Interviewer: A lone arginine stands among leucines on the helical face of this site, beside an exposed strand edge. The target is a Pcc1-like subunit of the KEOPS complex from Thermoprotei, and the design is a 65-residue minibinder.

The target sequence is MYETKIIVKEIDERLIDTLYRSLLPEIMNPPNTKRSIAEIYRESDDITIIIRSKDLSSHRAALNTYLYLLNAVLSSINFLKSFHIDLDK

The starting binder is MSEKEEYKKILEELKEKAKNKKEFTLAFEFGGILIEIRFKDDDGEKEDLIELIETVIETFILNNQ

Predicted structure:
């Protein structure tokens, strides 16, 4: 069993609302079948997407689907891209 | 230096650090938005986490447009 949590933290509630509204329909009407499930949760300043899959290939497919959507929504908001990887936090 | 070459170097470092682990966390920042991606592999092979990390880097970070 594979599990991935994608946690998006943002102070601007309008941005959180936009992200949630853009992602929710895909979660509620998933293109996959029985091998992957996804859930989306919203709080005041974050969104959590949880993806669970039975095998690696299904998990990679689900990750690709939701990361493409997330990237598309973030790009439409016209924000500056900066890259910082943190391993111990 | 090209952004793709820097990301490839970072990817190799991440693969080494994720070796023999069942859980891994990546954190990114885009214009003040913090994105944290946590992988958990309870019963997969040792290299499964590496493939998931590669998927994220290729799909999300190396996007040129």
């Amino acid at each position: 069993m594979y599990e991935t949590k994608i946690i998006v933290k943002e102070i601007d509630e309008r941005l959180i609302d936009t992200l949630y509204r853009s992602l929710l329909p895909e979660i509620m009407n998933p293109p996959n079948t029985k091998r992957s499930i996804a859930e989306i949760y919203r709080e005041s300043d974050d969104i959590t997407i949880i993806i669970r899959s039975k095998d690696l290939s299904s998990h990679r497919a689900a990750l690709n689907t939701y990361l493409y959507l997330l990237n598309a929504v973030l790009s439409s908001i016209n924000f500056l891209k900066s890259f910082h990887i943190d391993l111990d936090k | 230096m090209s952004e793709k070459e820097e990301y490839k170097k970072i990817l190799e470092e991440l693969k080494e650090k994720a070796k023999n682990k069942k859980e891994f966390t990546l954190a990114f920042e885009f214009g003040g938005i913090l994105i944290e991606i946590r992988f958990k592999d309870d019963d997969g092979e040792k290299e499964d986490l590496i493939e998931l990390i590669e998927t994220v880097i290729e799909t999300f970070i190396l996007n040129n447009q």

How do they meet?

Designer: Every structure and outcome here is a computed prediction, not an assay result. The binder's second strand pairs with the target strand from E3 to K9, its second helix lies across the target helix carrying that arginine, R60, and its first helix and strand touch the target's tail. Replacements are always in the binder, and each mutant is compared with the baseline, the best design so far.

Interviewer: Would E29P+E51D+T59D be a stronger or weaker candidate?

Designer: Neither; it is predicted to be equivalent. Proline at 29 gives up a hydrogen bond to target S82, while the shorter D51 keeps the salt bridge to target R60. D59 still bonds to target N64 but no longer rests against L67 and Y68.

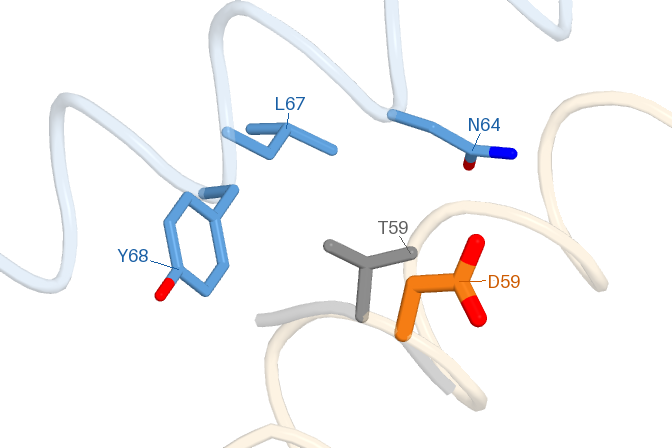
T59D beside target N64, L67 and Y68, with the old side chain gray, the new one orange and target residues blue. These views use one predicted model apiece and draw its polar contacts as dashes; the text follows the consensus of the predictions, so the two can differ.

Interviewer: Is the interaction likely to be reinforced by F30S+E36I+E51D?

Designer: No, likely left as is. Serine at 30 trades the ring's contact with target K81 for a hydrogen bond to the backbone of F79. I36 preserves the pairing with target I7, which uses backbone atoms, and D51 again reaches target R60.

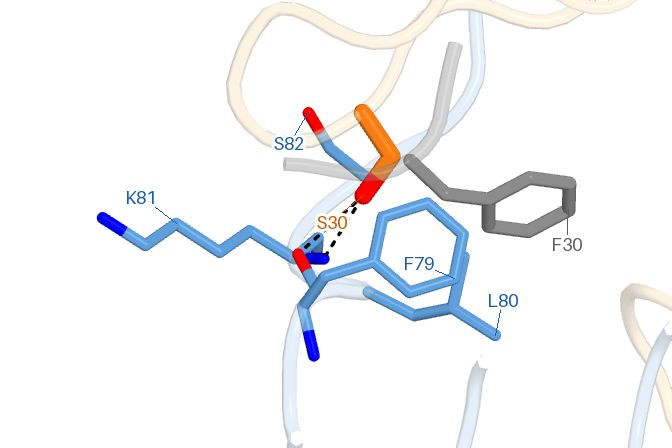
F30S near target F79, L80, K81 and S82.

Interviewer: Is the effect of L26Y+A27Y+L34A on affinity positive, negative or null?

Designer: Negative, as predicted. Y26 only grazes the target's tail, and Y27 gains a hydrogen bond to target K9. In the second strand, A34 pairs with target I7 instead of K9, so the strands may have slipped out of alignment.

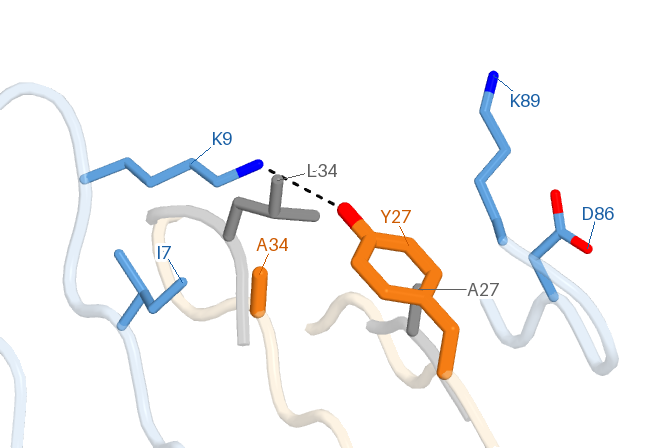
L34A and A27Y near target I7, K9 and K89, with the old binder overlaid on the new pose.

Interviewer: Does E29Q+F30L+L52Y cost us anything?

Designer: Yes, predicted binding drops. Q29 and L30 make backbone bonds to the target's tail. Y52 extends the leucine's contacts with target L56 and H59 to R60 and L63, but binder T55 and T59 lose their hydrogen bonds. The larger ring may crowd the helices.

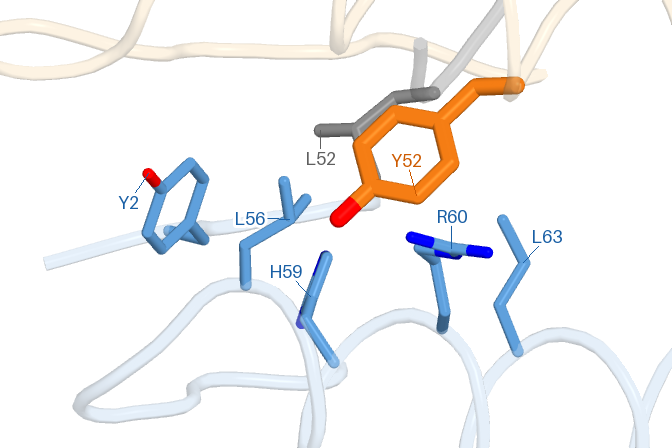
L52Y among target L56, H59, R60 and L63.

Interviewer: Does F28L+K40Q leave binding intact?

Designer: Yes, essentially untouched in the model. Leucine at 28 still meets target F83, and Q40 keeps the backbone pairing with target E3, which needs no positive charge.

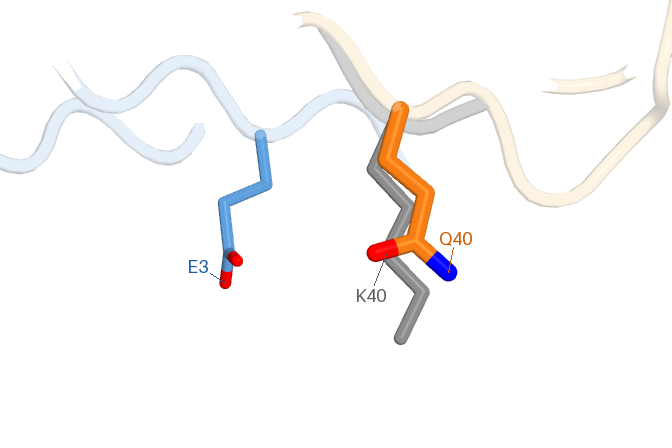
K40Q beside target E3.

Interviewer: Say what F30L+E36R+I37R does to the interaction.

Designer: It is predicted to loosen it greatly, leaving no reliable pose from which to read contacts. I37 normally nestles against target I6, so arginine may force a charge into a greasy spot. R36 could also repel target K9.

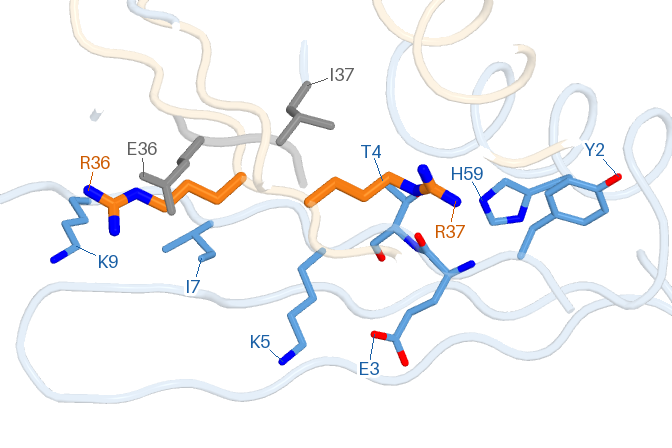
I37R and E36R near target K5, I7 and K9, with the mutant overlaid on the baseline pose.

Interviewer: Is F28V+F30I+D48E a stronger or weaker candidate?

Designer: Weaker, the prediction suggests. The smaller V28 lets go of target F83, and I30 moves from the target's tail to L74. In the second helix, E48 keeps the aspartate's contacts with target Y2 and L56. Contacts come and go elsewhere, with no clear culprit.

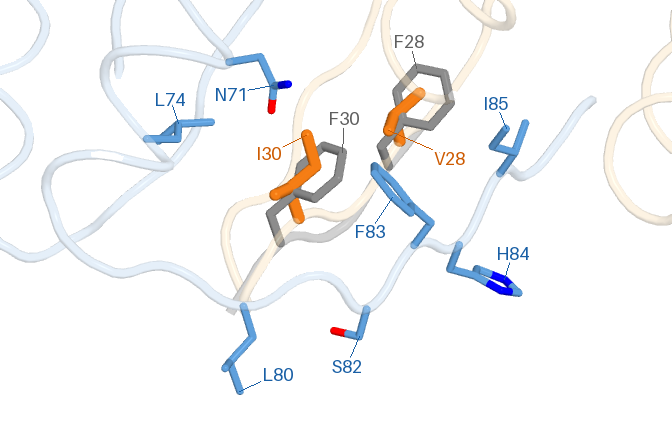
F30I and F28V near target L74, F83, H84 and I85.

Interviewer: Is T25A+R38K likely to reinforce the interaction?

Designer: No, it probably stays as it is. T25 only brushes the target's tail, so alanine gives up little. K38 keeps the backbone pairing with target K5 and leans on I7. Several tail contacts vanish, hinting that they contribute little.

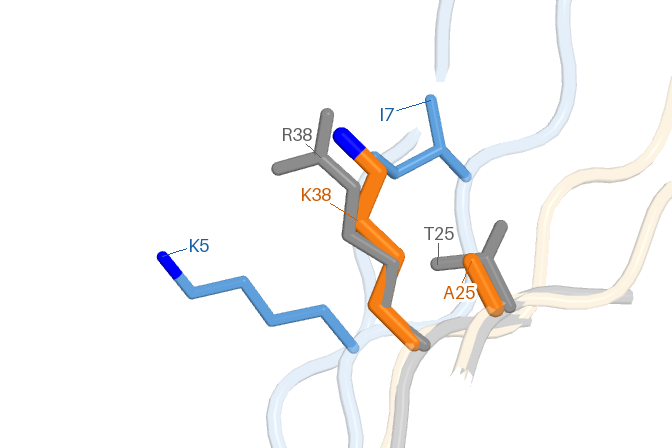
R38K and T25A, with target K5 and I7.

Interviewer: What is the effect of F30Y+F60E on affinity?

Designer: Null, by prediction. Glutamate at binder 60 surrenders the ring's contacts with target L67, L70 and L74, and hydrogen-bonds to N71. Y30 leaves the tail to meet target L74 and bond to N71, perhaps compensating.

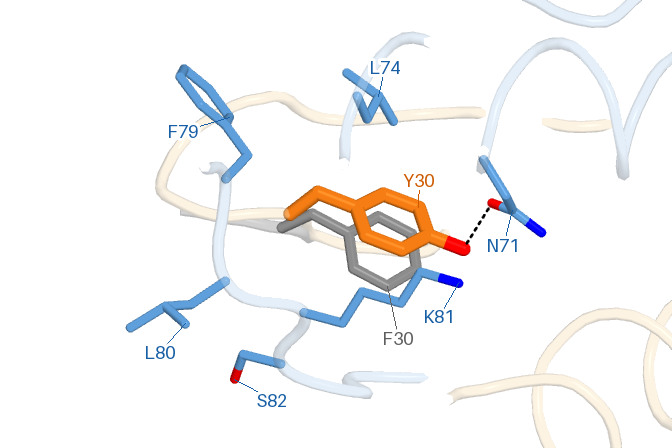
F30Y with target N71, L74, F79 and K81.

Interviewer: Is there any cost to E36L+I37Q+L52K?

Designer: Yes, a large predicted loss, and the model cannot place the binder with confidence. Polar side chains replace both I37, against target I6, and L52, against target L56 and H59. Burying either is probably expensive, and K52 would also sit near target R60. The baseline is still the starting design.

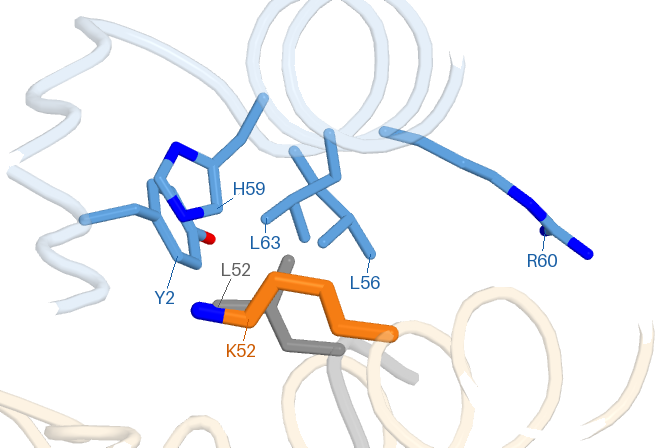
L52K with target L56, H59, R60 and L63.

Interviewer: Does G31Q+T59F leave binding intact?

Designer: Yes, and it is predicted to improve it, so this becomes the baseline. Glycine in the loop offers only a backbone bond to target L80, whereas glutamine hydrogen-bonds to N71 and S75 on the target helix. F59 gives up the threonine's bond to target N64 and lays its ring across L67, Y68 and N71. Binder F30 and I33 also settle onto that helix as more tail contacts go. Either replacement, or both, may be responsible.

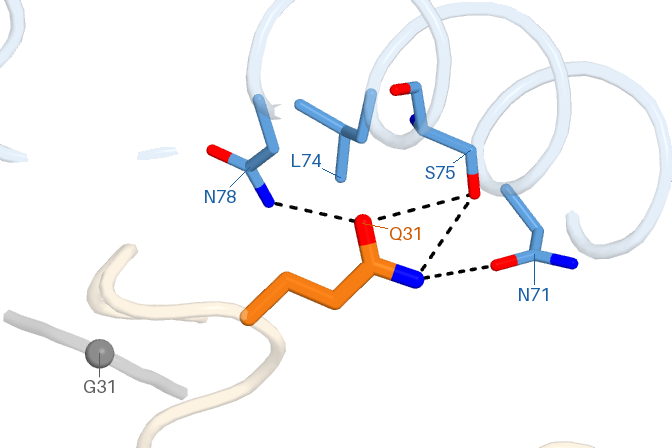
G31Q with target N71, L74, S75 and N78, the old binder overlaid on the new pose.

Interviewer: What does E36V+T55I+F60L do to the interaction?

Designer: It tightens the modelled interaction and is carried forward as the baseline. V36, a good strand former, swaps a salt bridge with target K9 for packing against I7. I55 swaps a hydrogen bond to target R60 for contact with R60 and L63, plausibly because an arginine's stem is greasy too. Binder L60 withdraws from target L67.

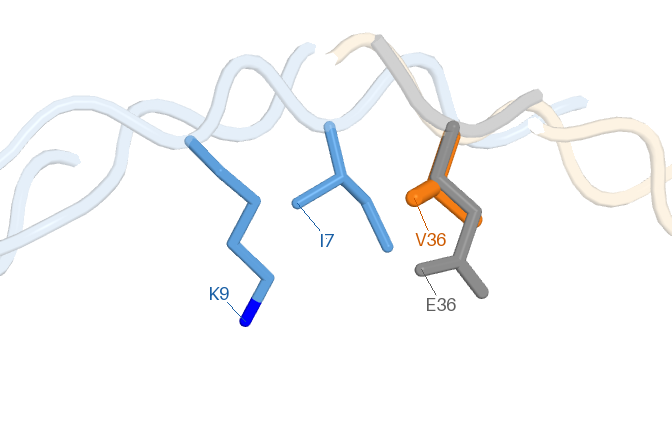
E36V beside target I7 and K9.

Interviewer: Would K40N+G44I+I55T be stronger or weaker?

Designer: Weaker, going by the model. N40 adds a hydrogen bond to target E3, and T55 regains the one to R60 but stops packing against it. I44 reaches target Y2, yet neighboring binder D42 and D43 release target M1. The loop may need glycine's flexibility, or position 55 its greasier side chain.

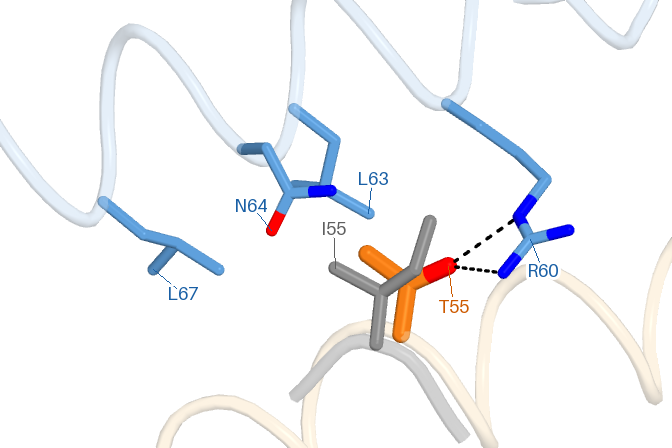
I55T with target R60, L63, N64 and L67.

Interviewer: Does K40L+D41M+F59E seem likely to reinforce the interaction?

Designer: No, it is likely undermined. L40 and M41 keep the existing contacts with target E3 and Y2. E59 still touches target L67 but loses Y68, and binder Q31 loses its bond to target N71. I suspect the missing ring unsettles that end of the interface.

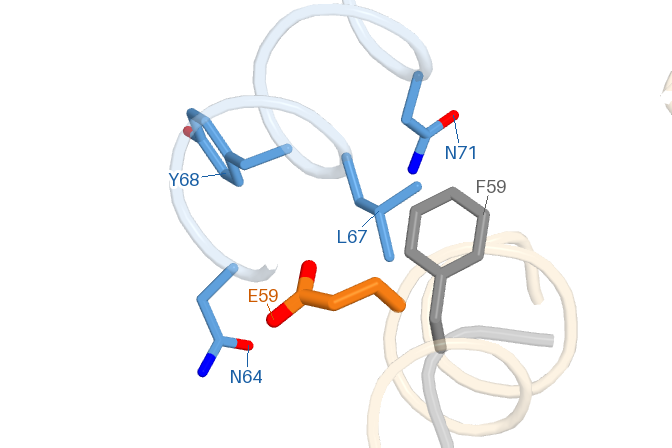
F59E with target L67, Y68 and N71.

Interviewer: Is the effect of F39W+I55V+F59S positive, negative or null?

Designer: Strongly negative in the prediction, and the binder shifts. F39 sits between target T4 and L63, but the bulkier tryptophan only skims the target strand. V55 holds on to target R60 and L63, while little S59 retains just L67. Poor fit at 39 and lost coverage at 59 are both plausible causes.

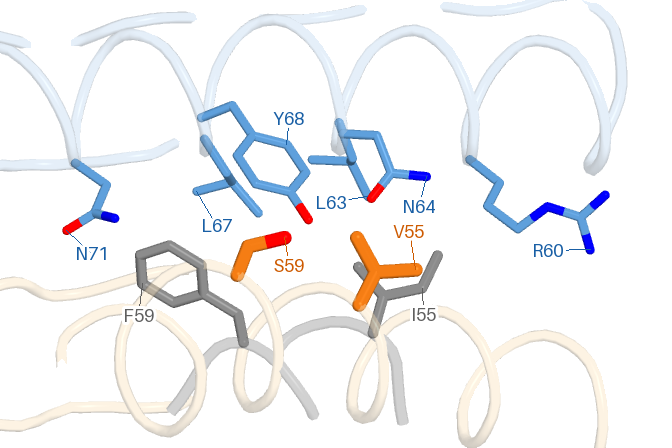
I55V and F59S with target R60, L63, L67 and Y68.

Interviewer: Does L34A+D43N+L52D cost any binding?

Designer: Yes, a great deal of predicted binding is lost. A34 keeps its backbone bond to target K9 without the side-chain contact, and N43 switches from target M1 to Y2. D52 abandons target L56, H59 and R60, keeping only L63. A short, charged side chain seems a poor filler for that largely hydrophobic patch.

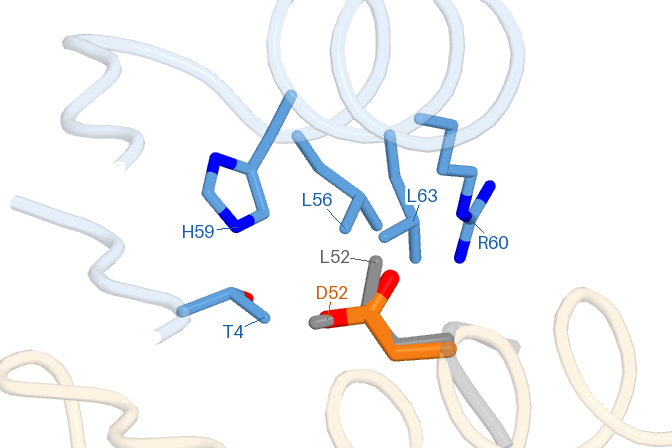
L52D with target L56, H59, R60 and L63.

Interviewer: Does L34K+V36D leave binding intact?

Designer: Yes, the prediction is essentially unchanged. Both keep their backbone pairing, while K34 forms a salt bridge with target E10 and D36 with target K9. These positions appear exposed enough to accept complementary charges, but with no gain the baseline stays.

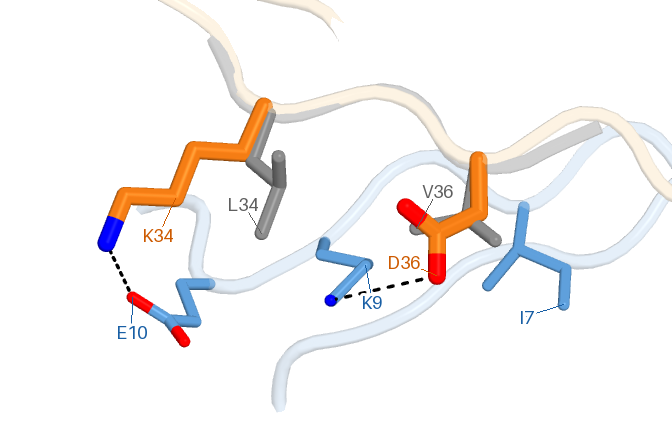
V36D and L34K with target I7, K9 and E10.

Interviewer: Say what L34I+F39V+F59M does.

Designer: It loosens the predicted interaction sharply, and the binder adopts a different pose. I34 pairs with target I7 instead of K9, and V39 leaves target T4 and L63 for Y2, suggesting a slipped strand. M59 retains target L67 and Y68 but misses N71.

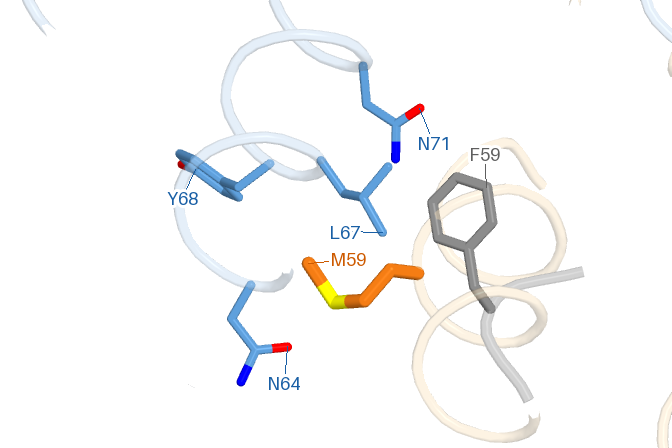
F59M with target L67, Y68 and N71.

Interviewer: Would F30H+F59Y+L62F make a stronger or weaker candidate?

Designer: Much weaker, the model indicates, with a shifted pose. H30 leaves target N71 and L74 for F83 in the tail. Y59 loses target Y68, and F62 finds no lasting partner. Binder Q31 also loses its hold on the target helix, so the added polarity at 30 or 59 may disturb that whole cluster.

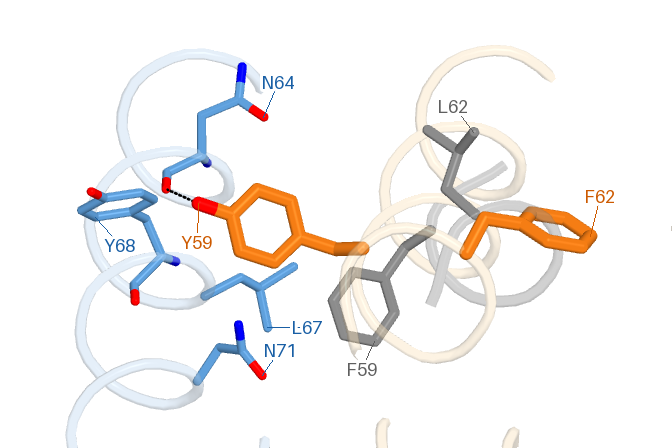
F59Y and L62F with target L67, Y68 and N71.

Interviewer: Which design comes out best overall?

Designer: The one carrying G31Q+E36V+T55I+T59F+F60L. It is predicted to bind far better than the start, with a confidently modelled interface.

Its sequence is MSEKEEYKKILEELKEKAKNKKEFTLAFEFQGILIVIRFKDDDGEKEDLIELIEIVIEFLILNNQ

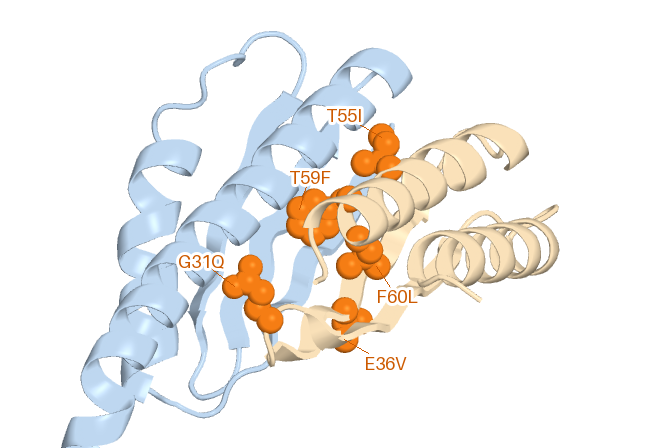
The whole final complex, with the target pale blue, the binder pale orange and the side chains that differ from the start as orange spheres.

Interviewer: What does this target want from a binder?

Designer: The predictions favor a strand that stays aligned, with binder 34, 36, 38 and 40 pairing with target K9, I7, K5 and E3. Those side chains allow some variety, including matching charges at 34 and 36. Between them, binder I37 and F39 supply hydrophobic packing against target I6, T4 and L63.

Along the target helix, they favor leucine at binder 52 and isoleucine at 55 around target R60 and L63, with an acid at 51 to meet the arginine and another at 48 bonding to target Y2. Further along, they favor phenylalanine at 59 over target L67 and Y68, binder F30 and I33 against target L74, and glutamine at 31 bonding to target N71, S75 and N78. Contacts with the target's tail look dispensable.

Since the replacements come in groups, the warnings are inferences. The predictions argue against polar or charged residues at binder 37 and 52, a larger or smaller side chain at 39, alanine at 34, and giving up the phenylalanine at 59 once it is in place.